# Nanobody variants against a Microvirga DUF507 domain-containing protein

Target, the DUF507 domain-containing protein: MPKQSHPPYRMYSPSLDAMMREVLHTLGDIAFANEVELEKVEESVRDPDLRESIKDKIRTAHQQRRQPYVDLLETLRRQQHRQSFAA

Starting nanobody, numbered sequentially: QVQLQESGGGLVQPGGSLRLSCAASGYTDEFVIDNWVRQAPGEGREWVSGISWDDDWTYYADSVKGRFTIARDNVKNTLYLLMDSLKSDDTAVYYCARHDLDLGTQTESFYWGQGTQVTVSS

All structures and effects here came from comparing computed predictions, and none was measured.

## Trial 1

Predicted affinity following F to Y at binder position 110 increased greatly over the start, making this the running best. Both rings sat in CDR3 against target A31, F32 and E35, while binder H99 lost contact with target L27. A hydroxyl may suit the polar surroundings of E35, but no new hydrogen bond explained the gain.

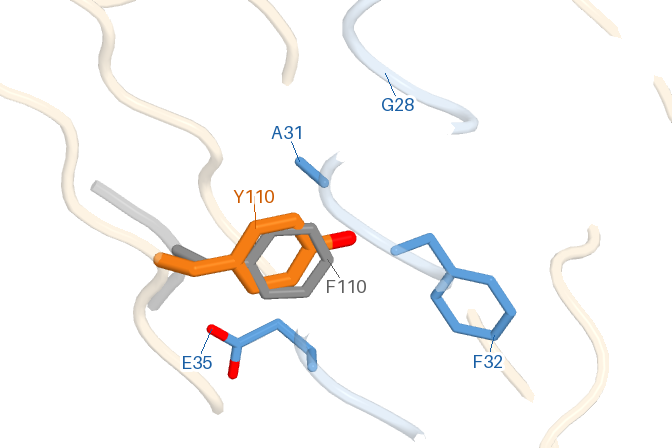
F to Y at 110 near target A31, F32 and E35, with the old side chain gray, the new orange and the target blue. These views use one predicted model apiece and draw its polar contacts as dashes; the discussion ignores those that don't recur across predictions.

## Trial 2

After D to N at position 54 and D to G at position 56, modelled affinity was higher, and both were kept. Neither new CDR2 residue held a steady contact, but binder D55 gained a salt bridge to target R21, while binder W57 lost target M20 and L24. Thinning three consecutive aspartates perhaps eased repulsion within the loop.

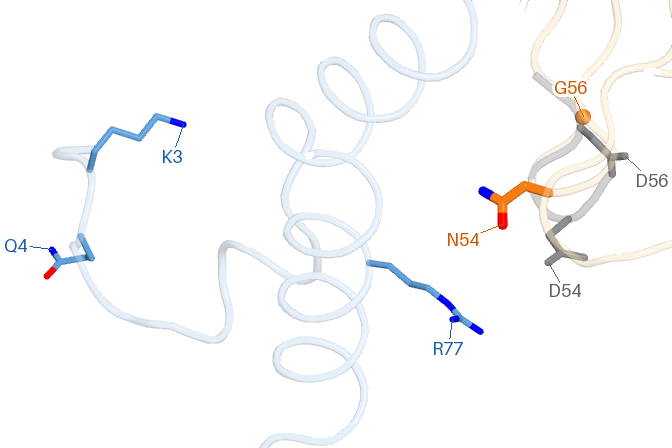
D to N at 54 and D to G at 56, with target K3, Q4 and R77.

## Trial 3

V to Y at position 32 and N to D at position 54 sent predicted binding down against the running best. Binder D54 took over from D55 in the salt bridge to target R21. In CDR1, Y32 only grazed target L24 and F31 lost target L73, which may have outweighed new packing by binder W53.

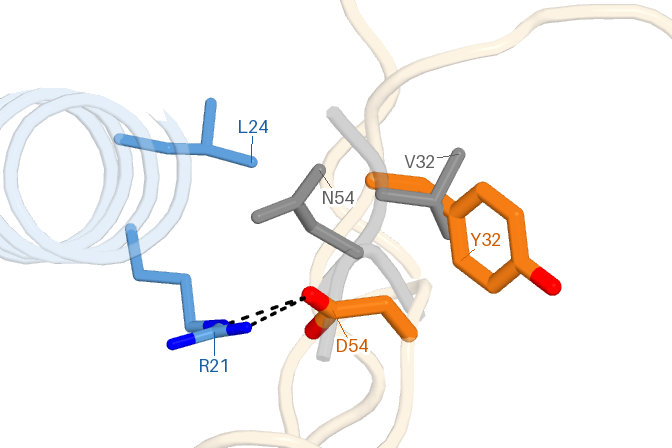
V to Y at 32 and N to D at 54 near target R21 and L24, with the old binder overlaid on the new pose.

## Trial 4

Expected affinity following F to S at position 31, L to V at 101, L to Y at 103 and Y to R at 110 decreased sharply. No reliable complex emerged. Binder F31 had covered target M20, L24, L73 and R77, a largely hydrophobic patch that serine would probably leave exposed, though any of the four substitutions could have contributed.

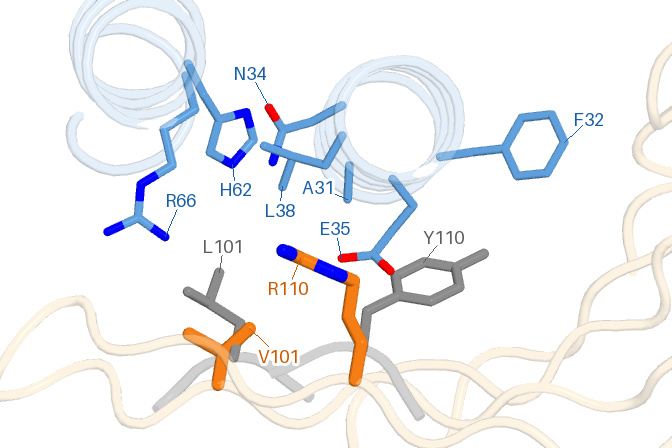
Y to R at 110 and L to V at 101 on the earlier pose, near target F32, E35 and R66.

## Trial 5

After Y to F at position 59 and Y to N at position 110, computed affinity was far lower, and the binder's placement was uncertain. In CDR2, Y59 had rested on target H25 and hydrogen-bonded to the backbone of target R21. Phenylalanine lacks the hydroxyl likely responsible for that bond, and asparagine at 110 offers no ring for target F32.

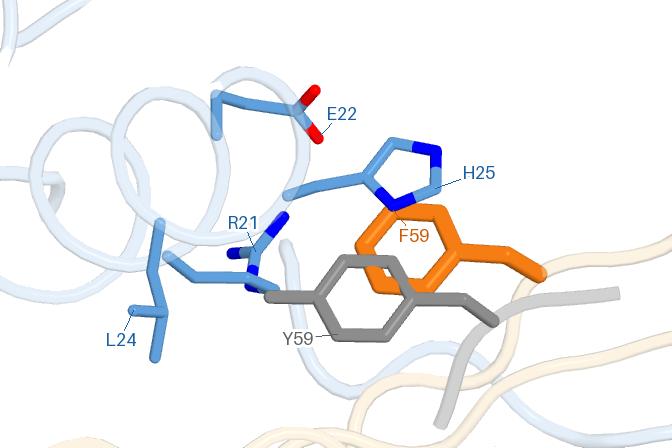
Y to F at 59, with target R21, E22 and H25.

## Trial 6

F to R at position 31, W to N at 57, Y to N at 59 and Y to F at 110 drove predicted binding far below the running best. With no dependable pose, the cause is unclear. Three aromatics that had lain against target M20, R21, L24 and H25 became polar, plausibly stripping much of the packing from that helix.

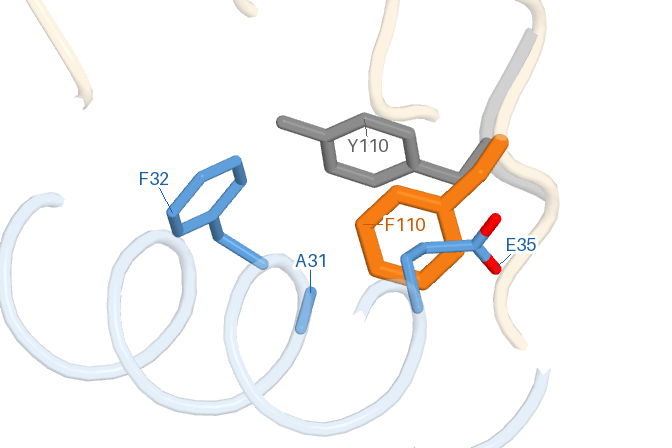
Y to F at 110 on the earlier pose, near target A31, F32 and E35.

## Trial 7

Modelled affinity following V to Y at position 32 alone decreased. This CDR1 valine had no lasting target contact, and tyrosine merely brushed target L24. Binder W53 and E108 actually gained packing, so the contacts did not explain the decline.

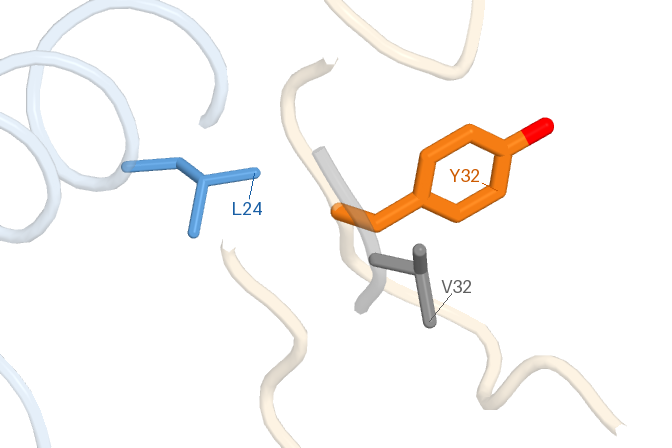
V to Y at 32, with target L24.

## Trial 8

After W to A at position 57 and E to Y at position 108, predicted affinity was much lower, without a trustworthy pose. In CDR3, E108 had formed a hydrogen bond to target H62 and a salt bridge to R66. Tyrosine cannot supply that charge, and alanine would cover less of target R21 than W57 had.

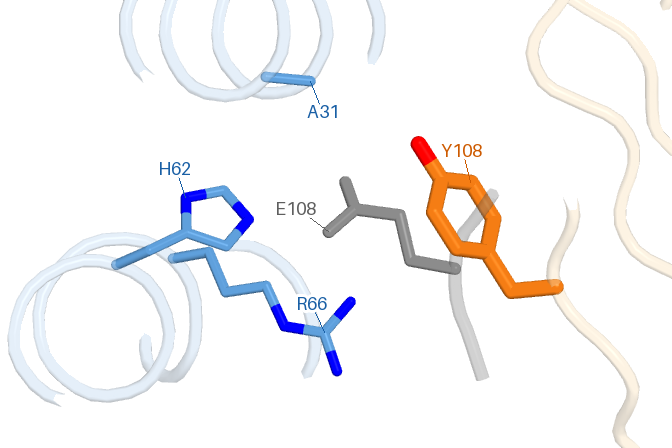
E to Y at 108 on the earlier pose, near target H62 and R66.

## Trial 9

L to I at position 103 and Y to T at position 110 brought expected binding steeply down and left the complex unresolved. In CDR3, L103 had nestled against target L73 and E74. Isoleucine's different branching might fit poorly there, but its effect was inseparable from losing the ring at 110.

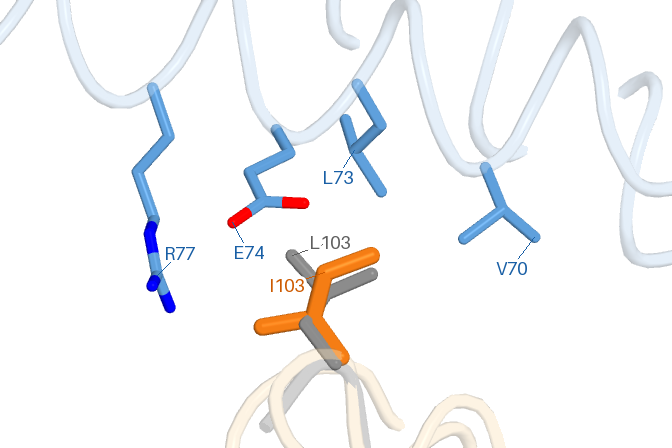
L to I at 103, with target V70, L73, E74 and R77.

## Trial 10

Computed affinity following F to T at position 31, W to R at 57, Q to F at 106 and Y to F at 110 decreased greatly. The binder could not be placed reliably. Its CDR3 residue Q106 had hydrogen-bonded to target Q67, which a phenylalanine side chain cannot do, and arginine at 57 may have repelled target R21.

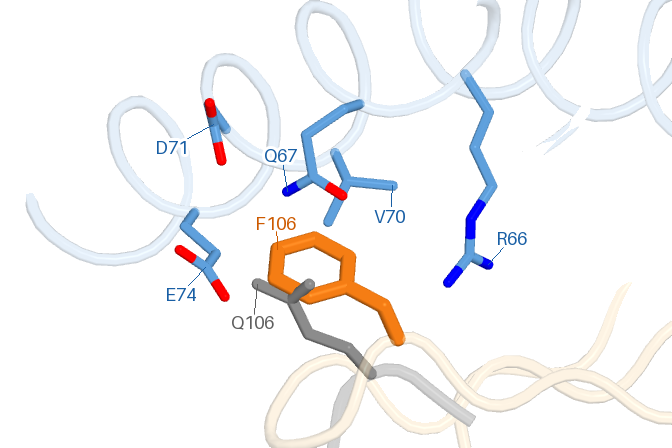
Q to F at 106 on the earlier pose, near target R66, Q67 and V70.

## Trial 11

After E to D at position 30 and Q to F at position 106, modelled affinity was far lower, again with no convincing pose. In CDR1, E30 had formed a salt bridge with target R77. The shorter aspartate may have struggled to reach it, compounding the loss of the amide at 106.

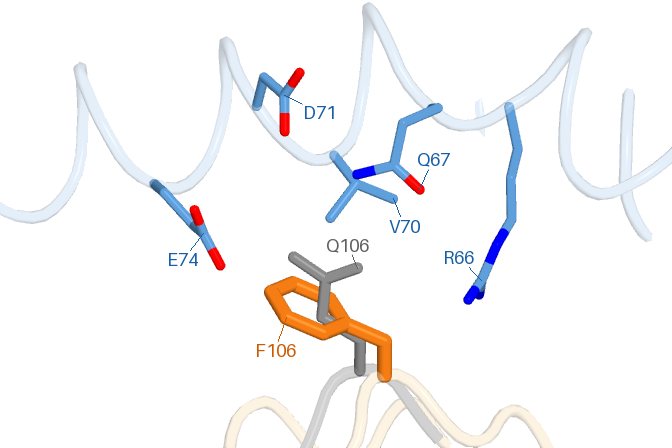
Q to F at 106 on the earlier pose, near target Q67, V70 and E74.

## Trial 12

S to M at position 52, D to G at 55, H to R at 99 and E to Q at 108 pushed predicted binding far down. No clear binding mode remained. The acids that had paired with target R21 and R66 were both gone, and arginine presumably suited the nonpolar target L27 and A31 less than H99 had.

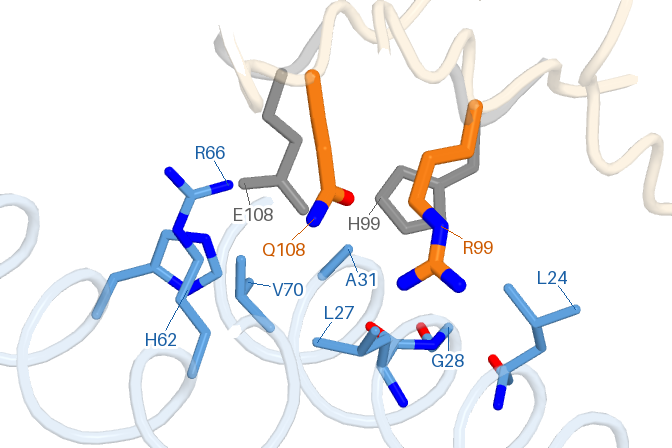
H to R at 99 and E to Q at 108 on the earlier pose, near target L27, A31, H62 and R66.

## Trial 13

Expected affinity following H to S at position 99 and Y to H at position 110 decreased sharply, and the pose was doubtful. The original CDR3 rings had together covered target L27, A31, F32 and E35. Smaller side chains probably left that helical face underpacked.

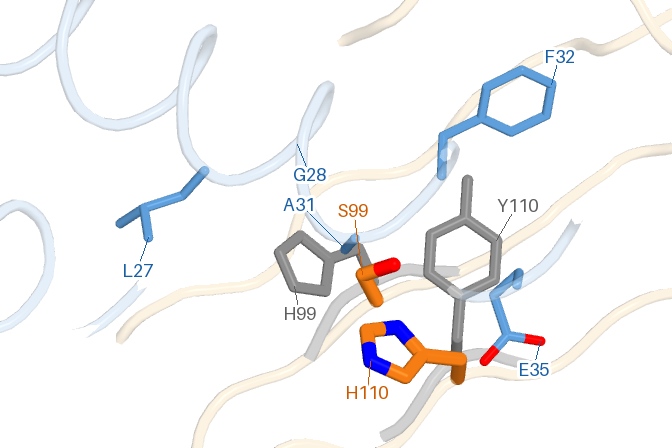
H to S at 99 and Y to H at 110 on the earlier pose, near target L27, A31 and F32.

## Trial 14

After I to V at position 33 and E to A at position 108, predicted affinity was much lower, with no reliable complex to inspect. Valine trimmed a CDR1 side chain that had touched target L24. Alanine removed the partner of target H62 and R66, chemically the larger change, although neither substitution was tested alone.

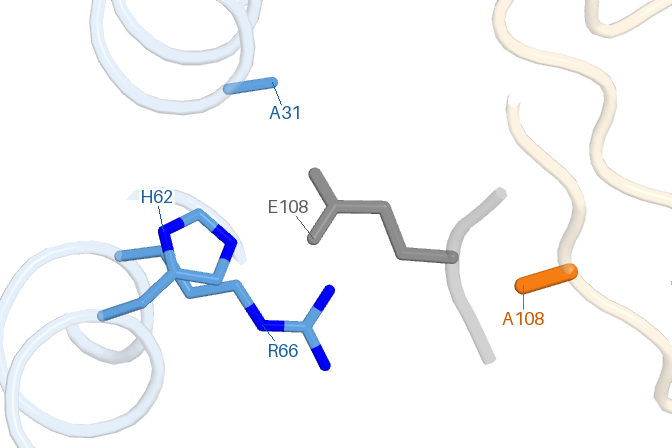
E to A at 108 on the earlier pose, near target H62 and R66.

## Trial 15

I to E at position 33, D to G at 55, L to I at 101 and Q to L at 106 left computed binding far below the running best. The pose was uncertain, but likely costs included a charge beside hydrophobic target L24 and lost polar partners for target R21 and Q67.

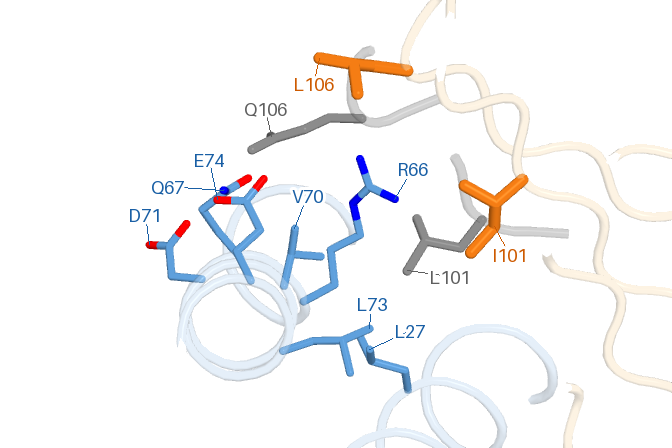
Q to L at 106 and L to I at 101 on the earlier pose, near target L27, Q67 and V70.

## Trial 16

Modelled affinity following Y to F at position 110 alone decreased. Phenylalanine still lay against target A31, F32 and E35. This agreed with trial 1 in favoring the hydroxyl, again without a contact to explain it.

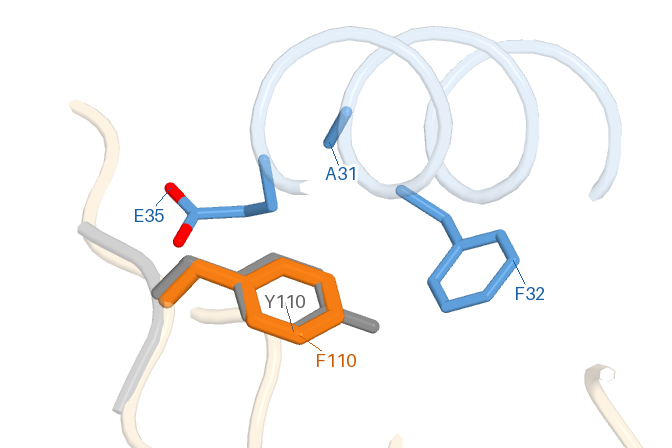
Y to F at 110, with target A31, F32 and E35.

## Trial 17

After V to Y at position 32, N to D at 54, W to S at 57 and H to Y at 99, predicted affinity was higher, and all four were carried forward. Binder Y99 kept histidine's contacts with target L27 and A31 and added L24 and G28, where glycine leaves room for a large ring. Binder S57 still touched target R21, whose salt bridge passed from binder D55 to D54.

The substitutions at 32 and 54 had fared worse together in trial 3, so the gain probably depended on Y99, S57 or both.

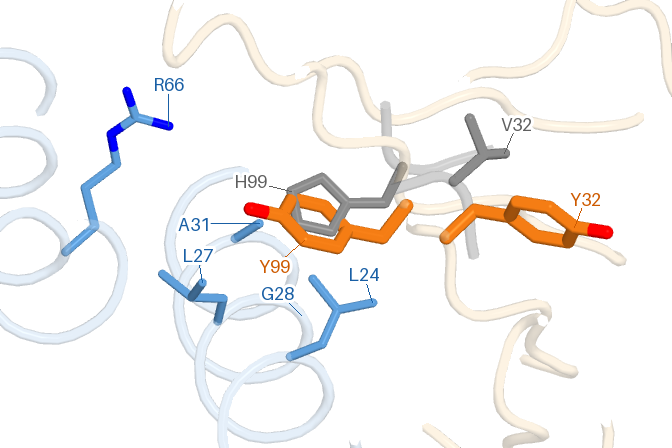
H to Y at 99 and V to Y at 32, with target L24, L27, G28 and A31.

## Trial 18

G to R at position 56 left predicted binding about flat against the running best, so it was not kept. Arginine in CDR2 leaned on target R21, which glycine had only skimmed, while framework W112 lost its packing against target E35. That loss, or repulsion between the arginines, may have offset the added contact.

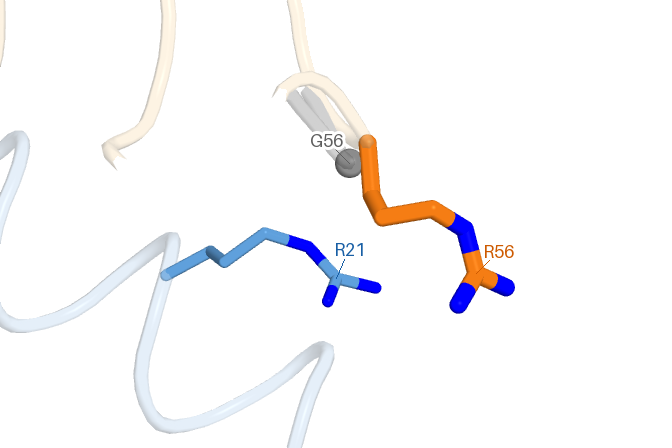
G to R at 56, with target R21.

## What the predictions favor

The best design came from trial 17, with a confidently modelled interface and predicted binding far above the start.

Final sequence: QVQLQESGGGLVQPGGSLRLSCAASGYTDEFYIDNWVRQAPGEGREWVSGISWDDGSTYYADSVKGRFTIARDNVKNTLYLLMDSLKSDDTAVYYCARYDLDLGTQTESYYWGQGTQVTVSS

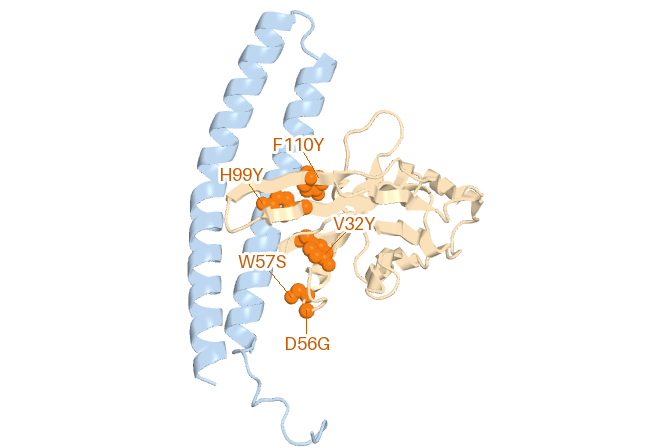
The final complex, with the target pale blue, the binder pale orange and side chains that differ from the start as orange spheres.

The predictions favor aromatic and hydrophobic cover along the target helix from M20 to E35. Tyrosine at binder position 110 has the clearest support, joined by F31, I33 and Y99, with framework V37, W47 and W112 around target F32. Binder L103 extends the packing to target L73.

Around that core, they favor matched polar groups: binder E30 for target R77, E108 for target H62 and R66, an aspartate at 54 or 55 for target R21, Y59 for that arginine's backbone, and Q106 for target Q67. These preferences are less certain because they rest on combined substitutions.

The changes to avoid are small or charged replacements for the rings at 31, 99 and 110, loss of the acid at 108, a hydrophobic residue at 106, and tyrosine at 32 on its own. Bulk at 56 and 57 appeared dispensable in the best design.